Q: The target is the bacterial ribonuclease VapC: MYLVDTDVISEARKGADGNAGVQSFFAQAARSQAQLYLSAITIGELRQGVERIRHRGDRMQAQRLERWLLRLTVAYADRILPLDEETAQVWGRLRVPNPENPLEKQIAATALIHELTVVTRNVDHLAPTGVRVVNPFT

The starting binder is this nanobody, numbered sequentially along its chain: QVQLVESGGGLVQAGGSLRLSCAASGFIVGNYVMYWYRQAPGKEREWVAAIAAGSDRTEYADSVKGRFTISRDNAKNTVYLQMNSLKPEDTAVYYCYVLLGVEYWGQGTQVTVSA

Predicted starting complex, target first:
């Protein structure tokens, strides 16, 4: 069971123009019926990306990304995991002694609570948390 | 490999009916939200219908409500679009779609509705 990080889902959006390892990960996950989850934090990061494009004035691209984000949230409706109280306690523990990368550590806390493997490019940032990590980009 | 193959398009008179099929491979259609989209000449691709994962709950664009029905057959790993009371403005290429992280589109099937 996997928690898909923001960098992986953003790369997946590129389709055939995206990284082949990311494409293979999703194809293999579909064949094996693997359960895939997203964090609510990832939804927030994707929304920030849409709003950044809109702020730059690229209305056509912002609309395309808006429609994609809506399709993603519908497709994952029951698989978007919140940062609840139990997860927030773990998140607090992960930020001592090193407070850096708090959003990545929220992803890690979510994965630890739900016993998920994080799918991300940023293996080294998560290694100290003890979470299982897979980098599909390689 | 994940693959979607549409079929069942054709030429039909206004008021007529067609049934489109989307044969899927590489995943189980019942586990994902499945969609139909369409693209008329000179227009952007637009959503038509969706069927929920794990249930028979369906949603439709206002332009097709009451005329189109999406369904699936898990034994055949196939999604259908039953199109009734067809109008010339329904003329388009119809696409099956699923999002597994990566977006997958079928090749499309042409539907042409003559006056």
């Amino acid at each position: 069971m996997y928690l898909v990080d923001t960098d992986v889902i953003s790369e997946a959006r590129k389709g055939a123009d995206g990284n082949a390892g990311v494409q293979s990960f999703f194809a293999q996950a579909a064949r094996s019926q693997a359960q895939l989850y997203l964090s609510a934090i990832t939804i927030g990061e994707l929304r920030q990306g849409v709003e950044r494009i809109r702020h730059r004035g690229d209305r056509m691209q912002a609309q395309r990304l808006e429609r994609w984000l809506l399709r993603l949230t519908v497709a994952y409706a029951d698989r978007i995991l919140p940062l609840d109280e139990e997860t927030a306690q773990v998140w607090g523990r992960l930020r001592v002694p090193n407070p850096e990368n708090p959003l990545e550590k929220q992803i890690a806390a979510t994965a630890l609570i739900h016993e998920l493997t994080v799918v991300t490019r940023n293996v080294d940032h998560l290694a100290p948390t003890g979470v299982r990590v897979v980098n599909p980009f390689t | 490999q994940v693959q979607l193959v549409e079929s069942g398009g054709g030429l039909v008179q206004a008021g007529g009916s067609l049934r489109l099929s989307c044969a899927a491979s590489g995943f189980i259609v019942g586990n994902y939200v499945m969609y139909w989209y369409r693209q008329a000449p000179g227009k952007e691709r637009e959503w038509v219908a969706a069927i929920a994962a794990g249930s028979d709950r369906t949603e439709y664009a206002d332009s097709v409500k009451g005329r189109f029905t999406i369904s699936r057959d898990n034994a055949k790993n196939t999604v259908y679009l039953q199109m009734n009371s067809l109008k010339p403005e329904d003329t388009a290429v119809y696409y099956c779609y699923v999002l597994l992280g990566v977006e997958y589109w079928g090749q499309g099937t042409q539907v042409t509705v003559s006056a």

All structures and outcomes here are computed predictions rather than measurements, and real binding may differ.

The first edit is V102N, in CDR3, where the valine rests against target A12, Q23 and F26. Does it make the binder–target association less stable?

A: Yes, the predicted association is far less stable, and the variant has no reliable pose. This design probably depends on the valine's nonpolar contact, which a polar amide replaces poorly. The start remains the running best.

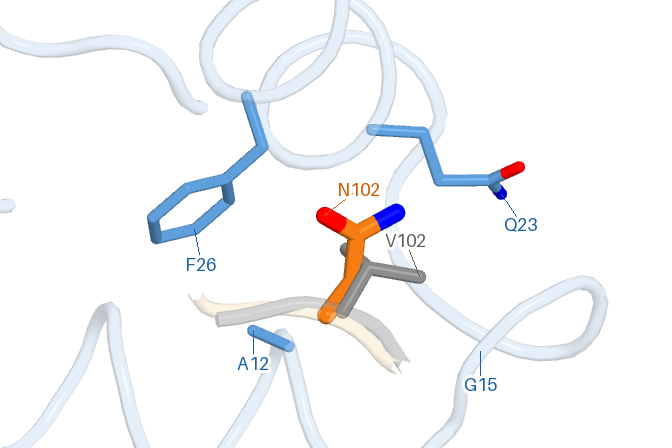
V102N beside target A12, Q23 and F26, with the old side chain gray, the new one orange and target residues blue. Each close-up shows one of several predicted models, with close polar atoms joined by dashes; the text counts only contacts that most of the models share.

Q: L100, also in CDR3, only grazes target F26, A30, L36 and Y76. Is L100D bad news for binding?

A: Yes, it is predicted to be bad news, so the leucine stays. No convincing complex emerges, perhaps because a charged aspartate is costly to place among such hydrophobic neighbours.

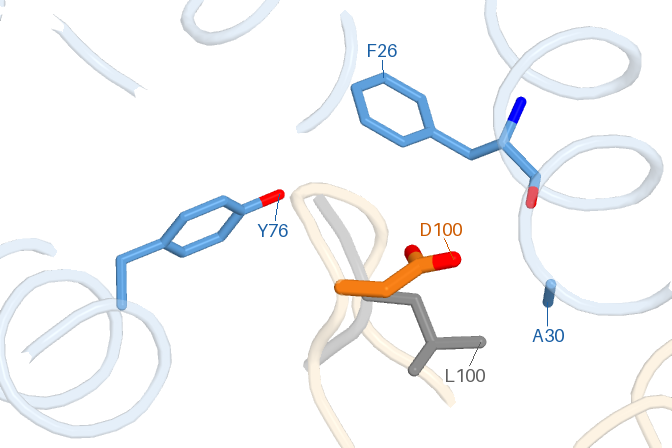
L100D, laid onto the earlier design's pose, near target F26, A30 and Y76.

Q: G26 in CDR1 brushes target A30 and R31. In CDR3, G101 skims target I9, A12, R13, F26 and Y76, while E103 lies against target W68 and forms a salt bridge with R71. What happens to binding with G26N, G101L and E103Y?

A: Predicted binding gets much weaker, and the binder cannot be placed with confidence. Losing the salt bridge may contribute, but the three edits cannot be separated. None is kept.

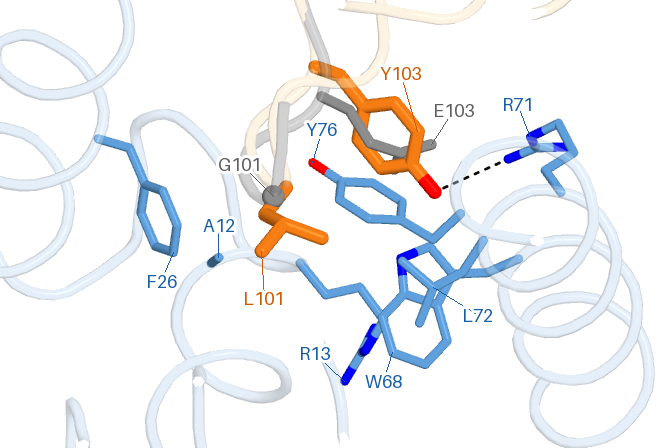
G101L and E103Y among target residues including F26, W68, R71 and Y76.

Q: In CDR1, F27 lightly touches target A30, and I28 sits against target Q33. Is the variant with F27Y and I28K going to bind worse?

A: No, about equally in the prediction, and the running best stands. The tyrosine settles against A30 and the lysine keeps the Q33 contact, suggesting some tolerance for polar groups here.

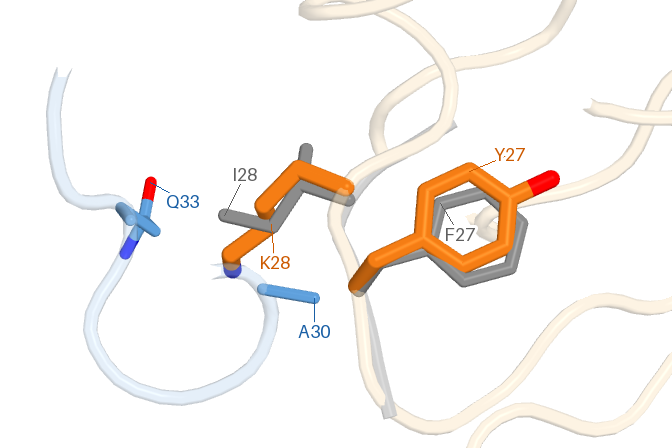
F27Y and I28K beside target A30 and Q33.

Q: I need a binder at least as good as the running best. L99 in CDR3 contacts R71, L72 and A75 on a target helix. Does L99I clear that bar?

A: Yes, it is predicted to surpass it, and becomes the running best. The isoleucine itself packs only against L72, but binder V33 gains contact with target A75, and binder Y37 with target R71. Branching nearer the backbone may let these neighbours seat better on the helix.

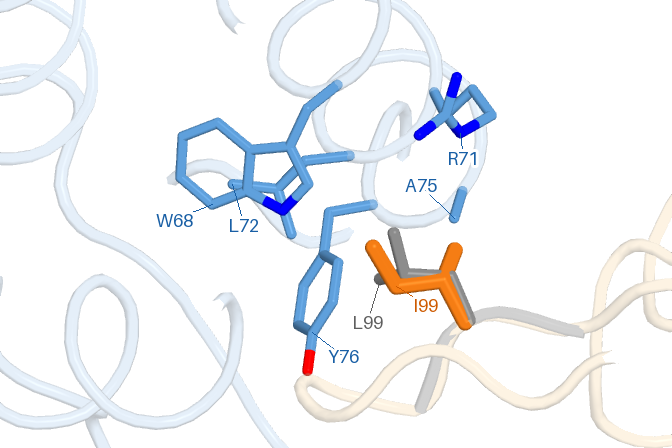
L99I with target W68, R71, L72, A75 and Y76.

Q: Binder I28 meets target Q33, and binder I99 meets target L72. Do I28T and I99L together make the association less stable?

A: Yes, the modelled association is less stable, so both isoleucines stay. The leucine regains its earlier contacts, but binder V33 loses target A75, and the threonine hardly reaches Q33. Undoing the previous edit probably explains at least part of the loss.

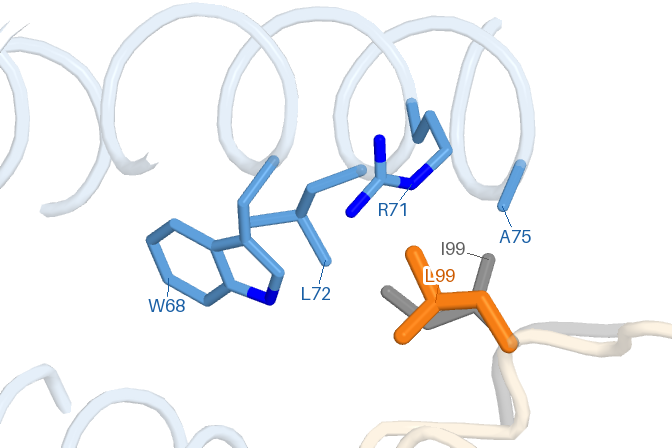
I99L with target W68, R71, L72 and A75.

Q: With I99 in place, binder V102 still lies against target A12, Q23 and F26. Is V102N bad news for binding here?

A: Yes, very bad news by the prediction, again without a trustworthy pose. The change at position 99 apparently cannot make up for the lost nonpolar contact, and the valine stays.

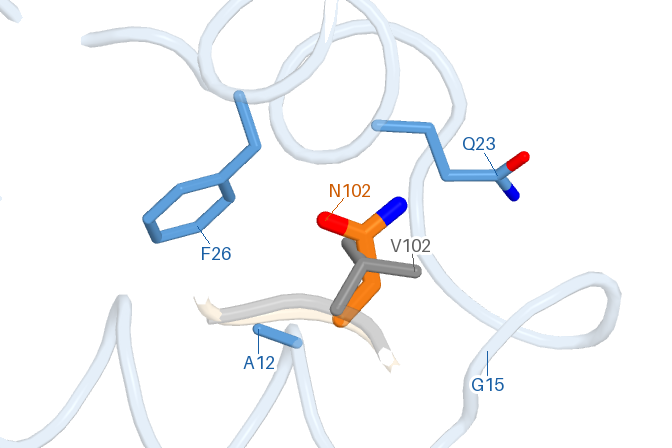
V102N near target A12, G15, Q23 and F26.

Q: Binder F27 grazes target A30, while binder I28 and I99 contact target Q33 and L72 respectively. What happens to binding with F27H, I28L and I99F?

A: It is expected to weaken, and the set is dropped. On the target, the histidine meets S32 and Q33, the leucine meets A30, and the new phenylalanine spans W68, R71, L72 and A75. Binder V2 and Y32 also gain contacts, but binder Y37 and E103 lose their packing against target R71 and W68. The larger ring may displace its neighbours, though no edit is isolated.

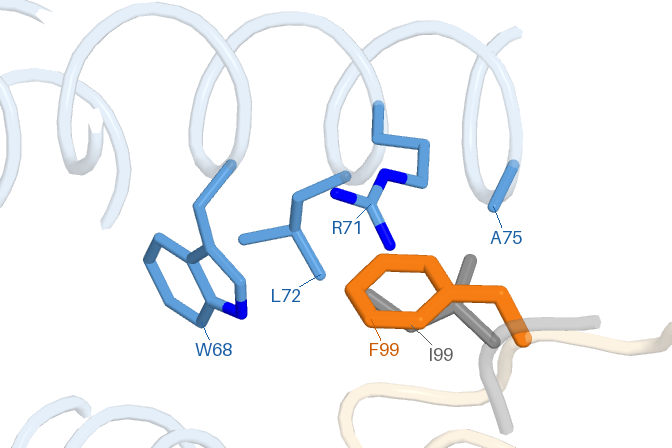
I99F with target W68, R71, L72 and A75.

Q: In CDR1, G26 skims target A30 and R31, and Y35 rests on target V74. Is the variant with G26N and Y35H going to bind worse?

A: No, computed binding is about equal, and neither edit is kept. The asparagine stays peripheral and the histidine only brushes V74 and A75. New packing by binder F27 on target A30, and binder W105 on target R71, may offset the looser fit.

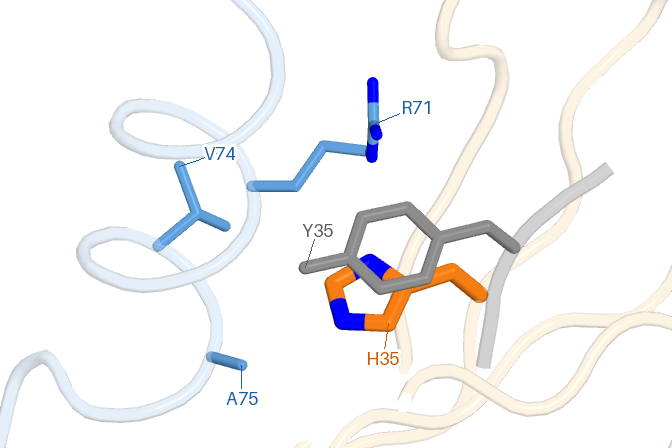
Y35H beside target R71, V74 and A75.

Q: Y97 in CDR3 lies against target R71 and hydrogen-bonds to it. Does Y97E at least match the running best?

A: No, it is predicted to fall far short, with no dependable pose, so the tyrosine stays. Glutamate could in principle pair with arginine, but it probably cannot replace the broad surface of an aromatic ring.

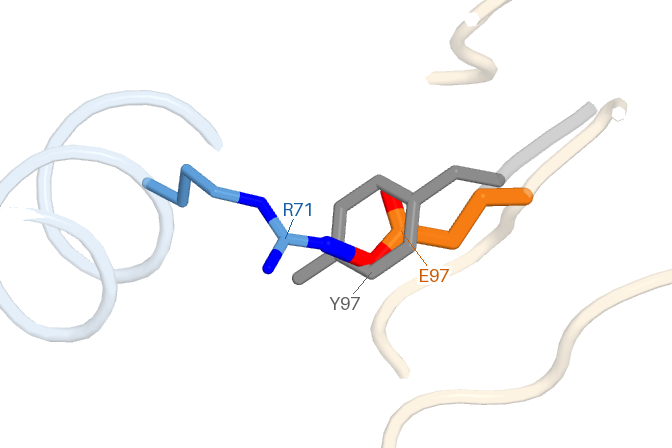
Y97E beside target R71.

Q: Binder G101 makes only glancing contact with target I9, A12, R13, F26 and Y76. Does G101M make the association less stable?

A: No, the predicted association becomes more stable, giving a new running best. The methionine reaches target V4, I9, F26, L36, L38 and Y76, and its backbone hydrogen-bonds to Y76. Its flexible side chain seems to fill a hydrophobic pocket, outweighing the contact that binder V33 loses with target A75.

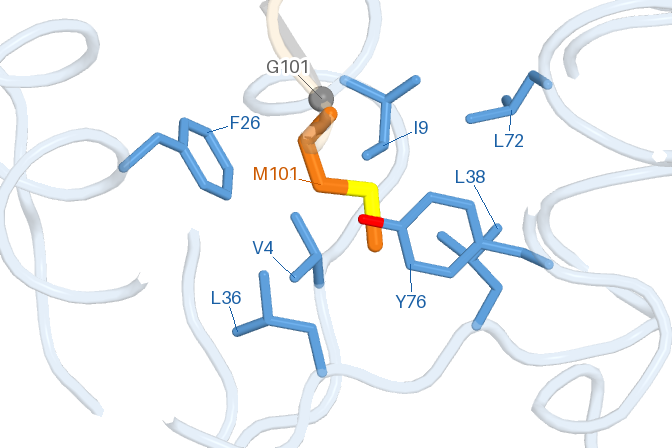
G101M among target V4, I9, F26, L36, L38 and Y76.

Q: Y32 in CDR1 brushes target A29 and A30, and binder Y97 holds target R71 through packing and a hydrogen bond. Are Y32G and Y97N bad news for binding?

A: Yes, the predicted loss is large, no clear pose emerges, and both are discarded. Losing the ring at 97 is a plausible cause, as with Y97E, though glycine could also loosen CDR1.

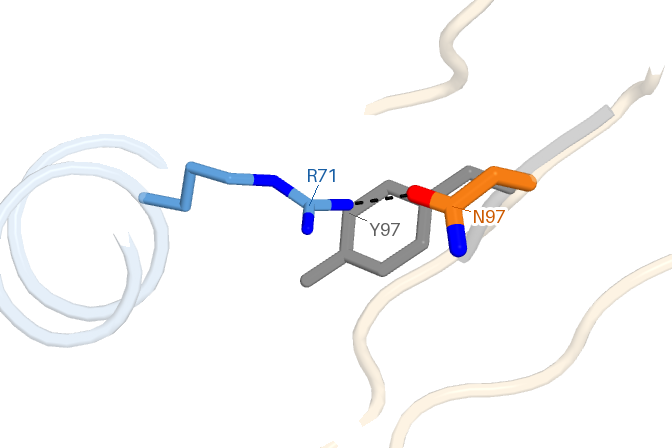
Y97N beside target R71.

Q: Binder M101 occupies that pocket, with its backbone bonded to target Y76. What happens to binding if we go with M101A?

A: Modelled binding gets weaker, and the running best stands. Alanine keeps the hydrogen bond, and the backbone of binder L100 adds another to Y76, but the alanine packs only against target F26. The lost hydrophobic contact is the likely cost.

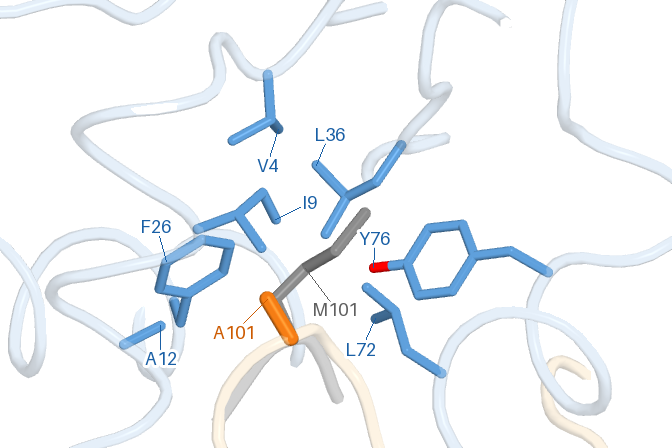
M101A among target residues including I9, F26, L36 and Y76.

Q: Binder I28 now only grazes target Q33, binder Y35 skims target R71, V74 and A75, and M101 fills the pocket. Is the variant with I28L, Y35F and M101A going to bind worse?

A: No, it is predicted to bind better, and all three edits carry forward. On the target, the leucine rests against Q33, the phenylalanine against V74 and A75, and the alanine against F26. Binder F27 and V33 gain target A30 and A75 respectively, and R57 in CDR2 forms a salt bridge with target D78. Since M101A alone is unfavorable, the gain presumably needs one or both CDR1 edits, perhaps through a closer fit to the helix.

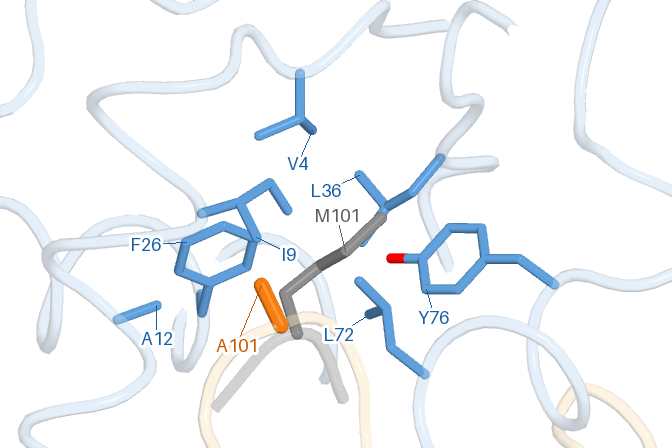
M101A with target residues including I9, A12, F26 and Y76.

Q: Binder Y32 lightly touches target A29, A30, Q33 and A34, and binder V102 sits against target A12, Q23 and F26. Is the variant with Y32F and V102N at least as good as the running best?

A: Yes, it roughly matches it in the prediction, without replacing it. The phenylalanine meets target A30 and the asparagine target G15. CDR1 contacts shift too, with binder L28 and N31 hydrogen-bonding to the target backbone at A30 and S32. Unlike in earlier rounds, asparagine is tolerated, possibly because CDR1 now bears more of the load.

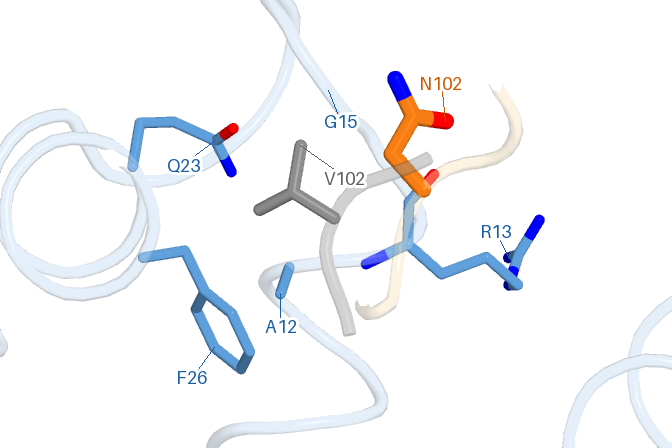
V102N near target A12, R13, G15, Q23 and F26.

Q: V33 in CDR1 rests on target A75, and binder V102 on target A12, Q23 and F26. Do V33T and V102N make the association less stable?

A: No, the computed association is more stable, and this becomes the running best. The threonine keeps the A75 contact and hydrogen-bonds to its backbone, while the asparagine lies against target R13. Binder L28 gains a backbone hydrogen bond with target A30, though binder G26 and Y97 lose their bonds to target R31 and R71. Adding a hydroxyl to a valine-like shape plausibly helps, but V33T is never tested alone.

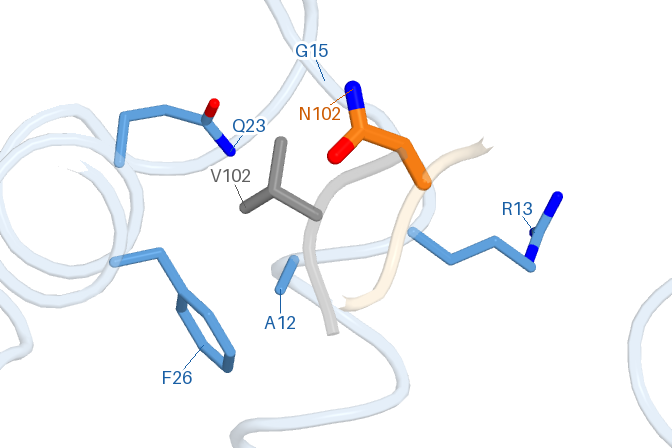
V102N with target A12, R13, G15, Q23 and F26.

Q: Binder F27 contacts target A30. Binder A101 sits against target I9, A12 and F26, its backbone bonded to W68, and binder E103 still engages target W68 and R71. Are F27I, A101E and E103W bad news for binding?

A: Yes, predicted binding is far weaker, with no credible pose, and none is kept. A charge entering the hydrophobic pocket and the loss of the salt bridge are both reasonable suspects.

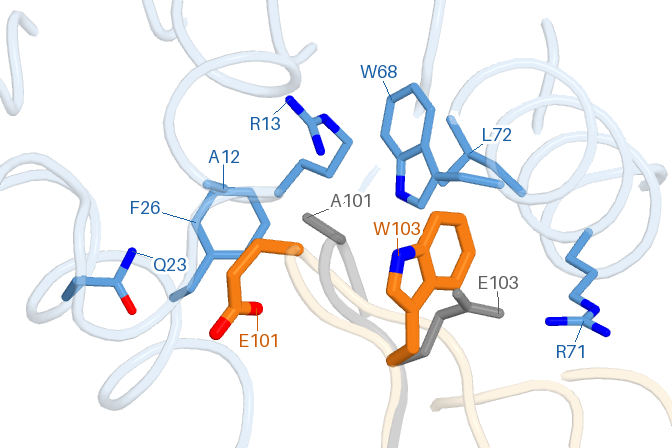
A101E and E103W, laid onto the earlier design's pose, near target A12, F26, W68 and R71.

Q: Binder L28 bonds backbone to backbone with target A30 and touches R31 and S32. Binder Y32 rests on target A30, and binder T33 packs and hydrogen-bonds at target A75. What happens to binding with L28T, Y32F and T33P?

A: It is expected to weaken greatly, leaving the pose uncertain, and the edits are dropped. Proline removes the hydroxyl and constrains the backbone, which may distort CDR1, but the other edits could share the blame.

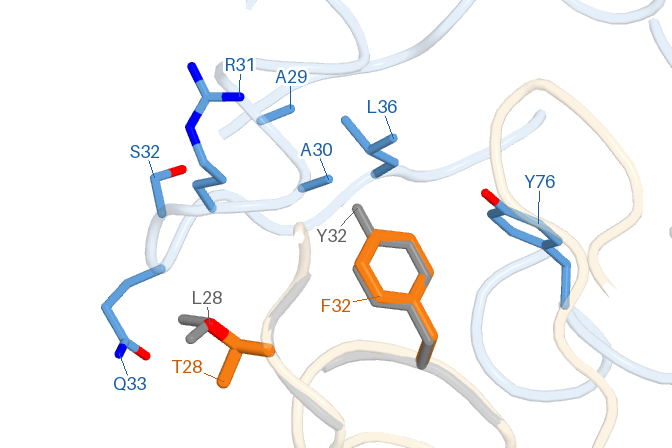
L28T and Y32F, laid onto the earlier design's pose, near target A30, R31, S32 and Q33.

Q: Which design is best overall?

A: The one carrying I28L, V33T, Y35F, L99I, G101A and V102N, which has a confidently modelled interface and is predicted to bind far better than the start: QVQLVESGGGLVQAGGSLRLSCAASGFLVGNYTMFWYRQAPGKEREWVAAIAAGSDRTEYADSVKGRFTISRDNAKNTVYLQMNSLKPEDTAVYYCYVILANEYWGQGTQVTVSA

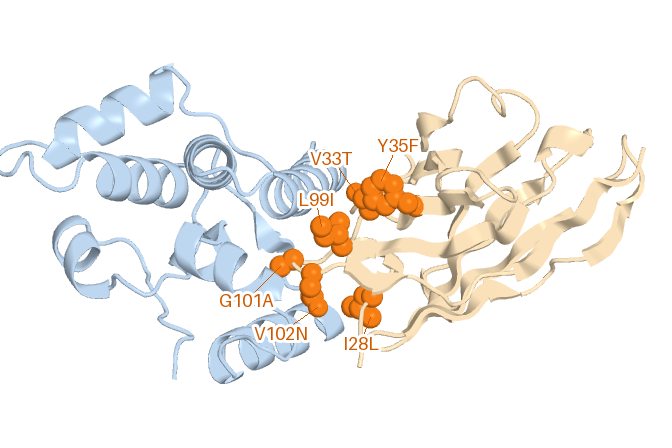
The final complex, with the target pale blue, the binder pale orange and side chains that differ from the start as orange spheres.

Q: What does this target want from a binder?

A: The predictions favor a close fit along the target helix from W68 to Y76. On the binder, that means an aromatic Y97 against target R71, a branched I99 against L72, and an acidic E103 paired with R71. Binder T33 and F35 offer a hydroxyl and a nonpolar ring around target V74 and A75, while binder R57 pairs with target D78. Binder F27, L28 and Y32 cover a second patch around target A30.

Binder position 101 faces a hydrophobic pocket, where methionine is favored as a single edit and alanine works alongside L28 and F35. Position 102 depends on context, with asparagine tolerated only in designs that already carry L28, F35 and A101.

The predictions argue against acidic residues at binder positions 97 and 100. With less certainty, because these edits come in groups, they also disfavor a charge at 101, phenylalanine at 99, threonine at 28, proline at 33 and an aromatic replacement for E103.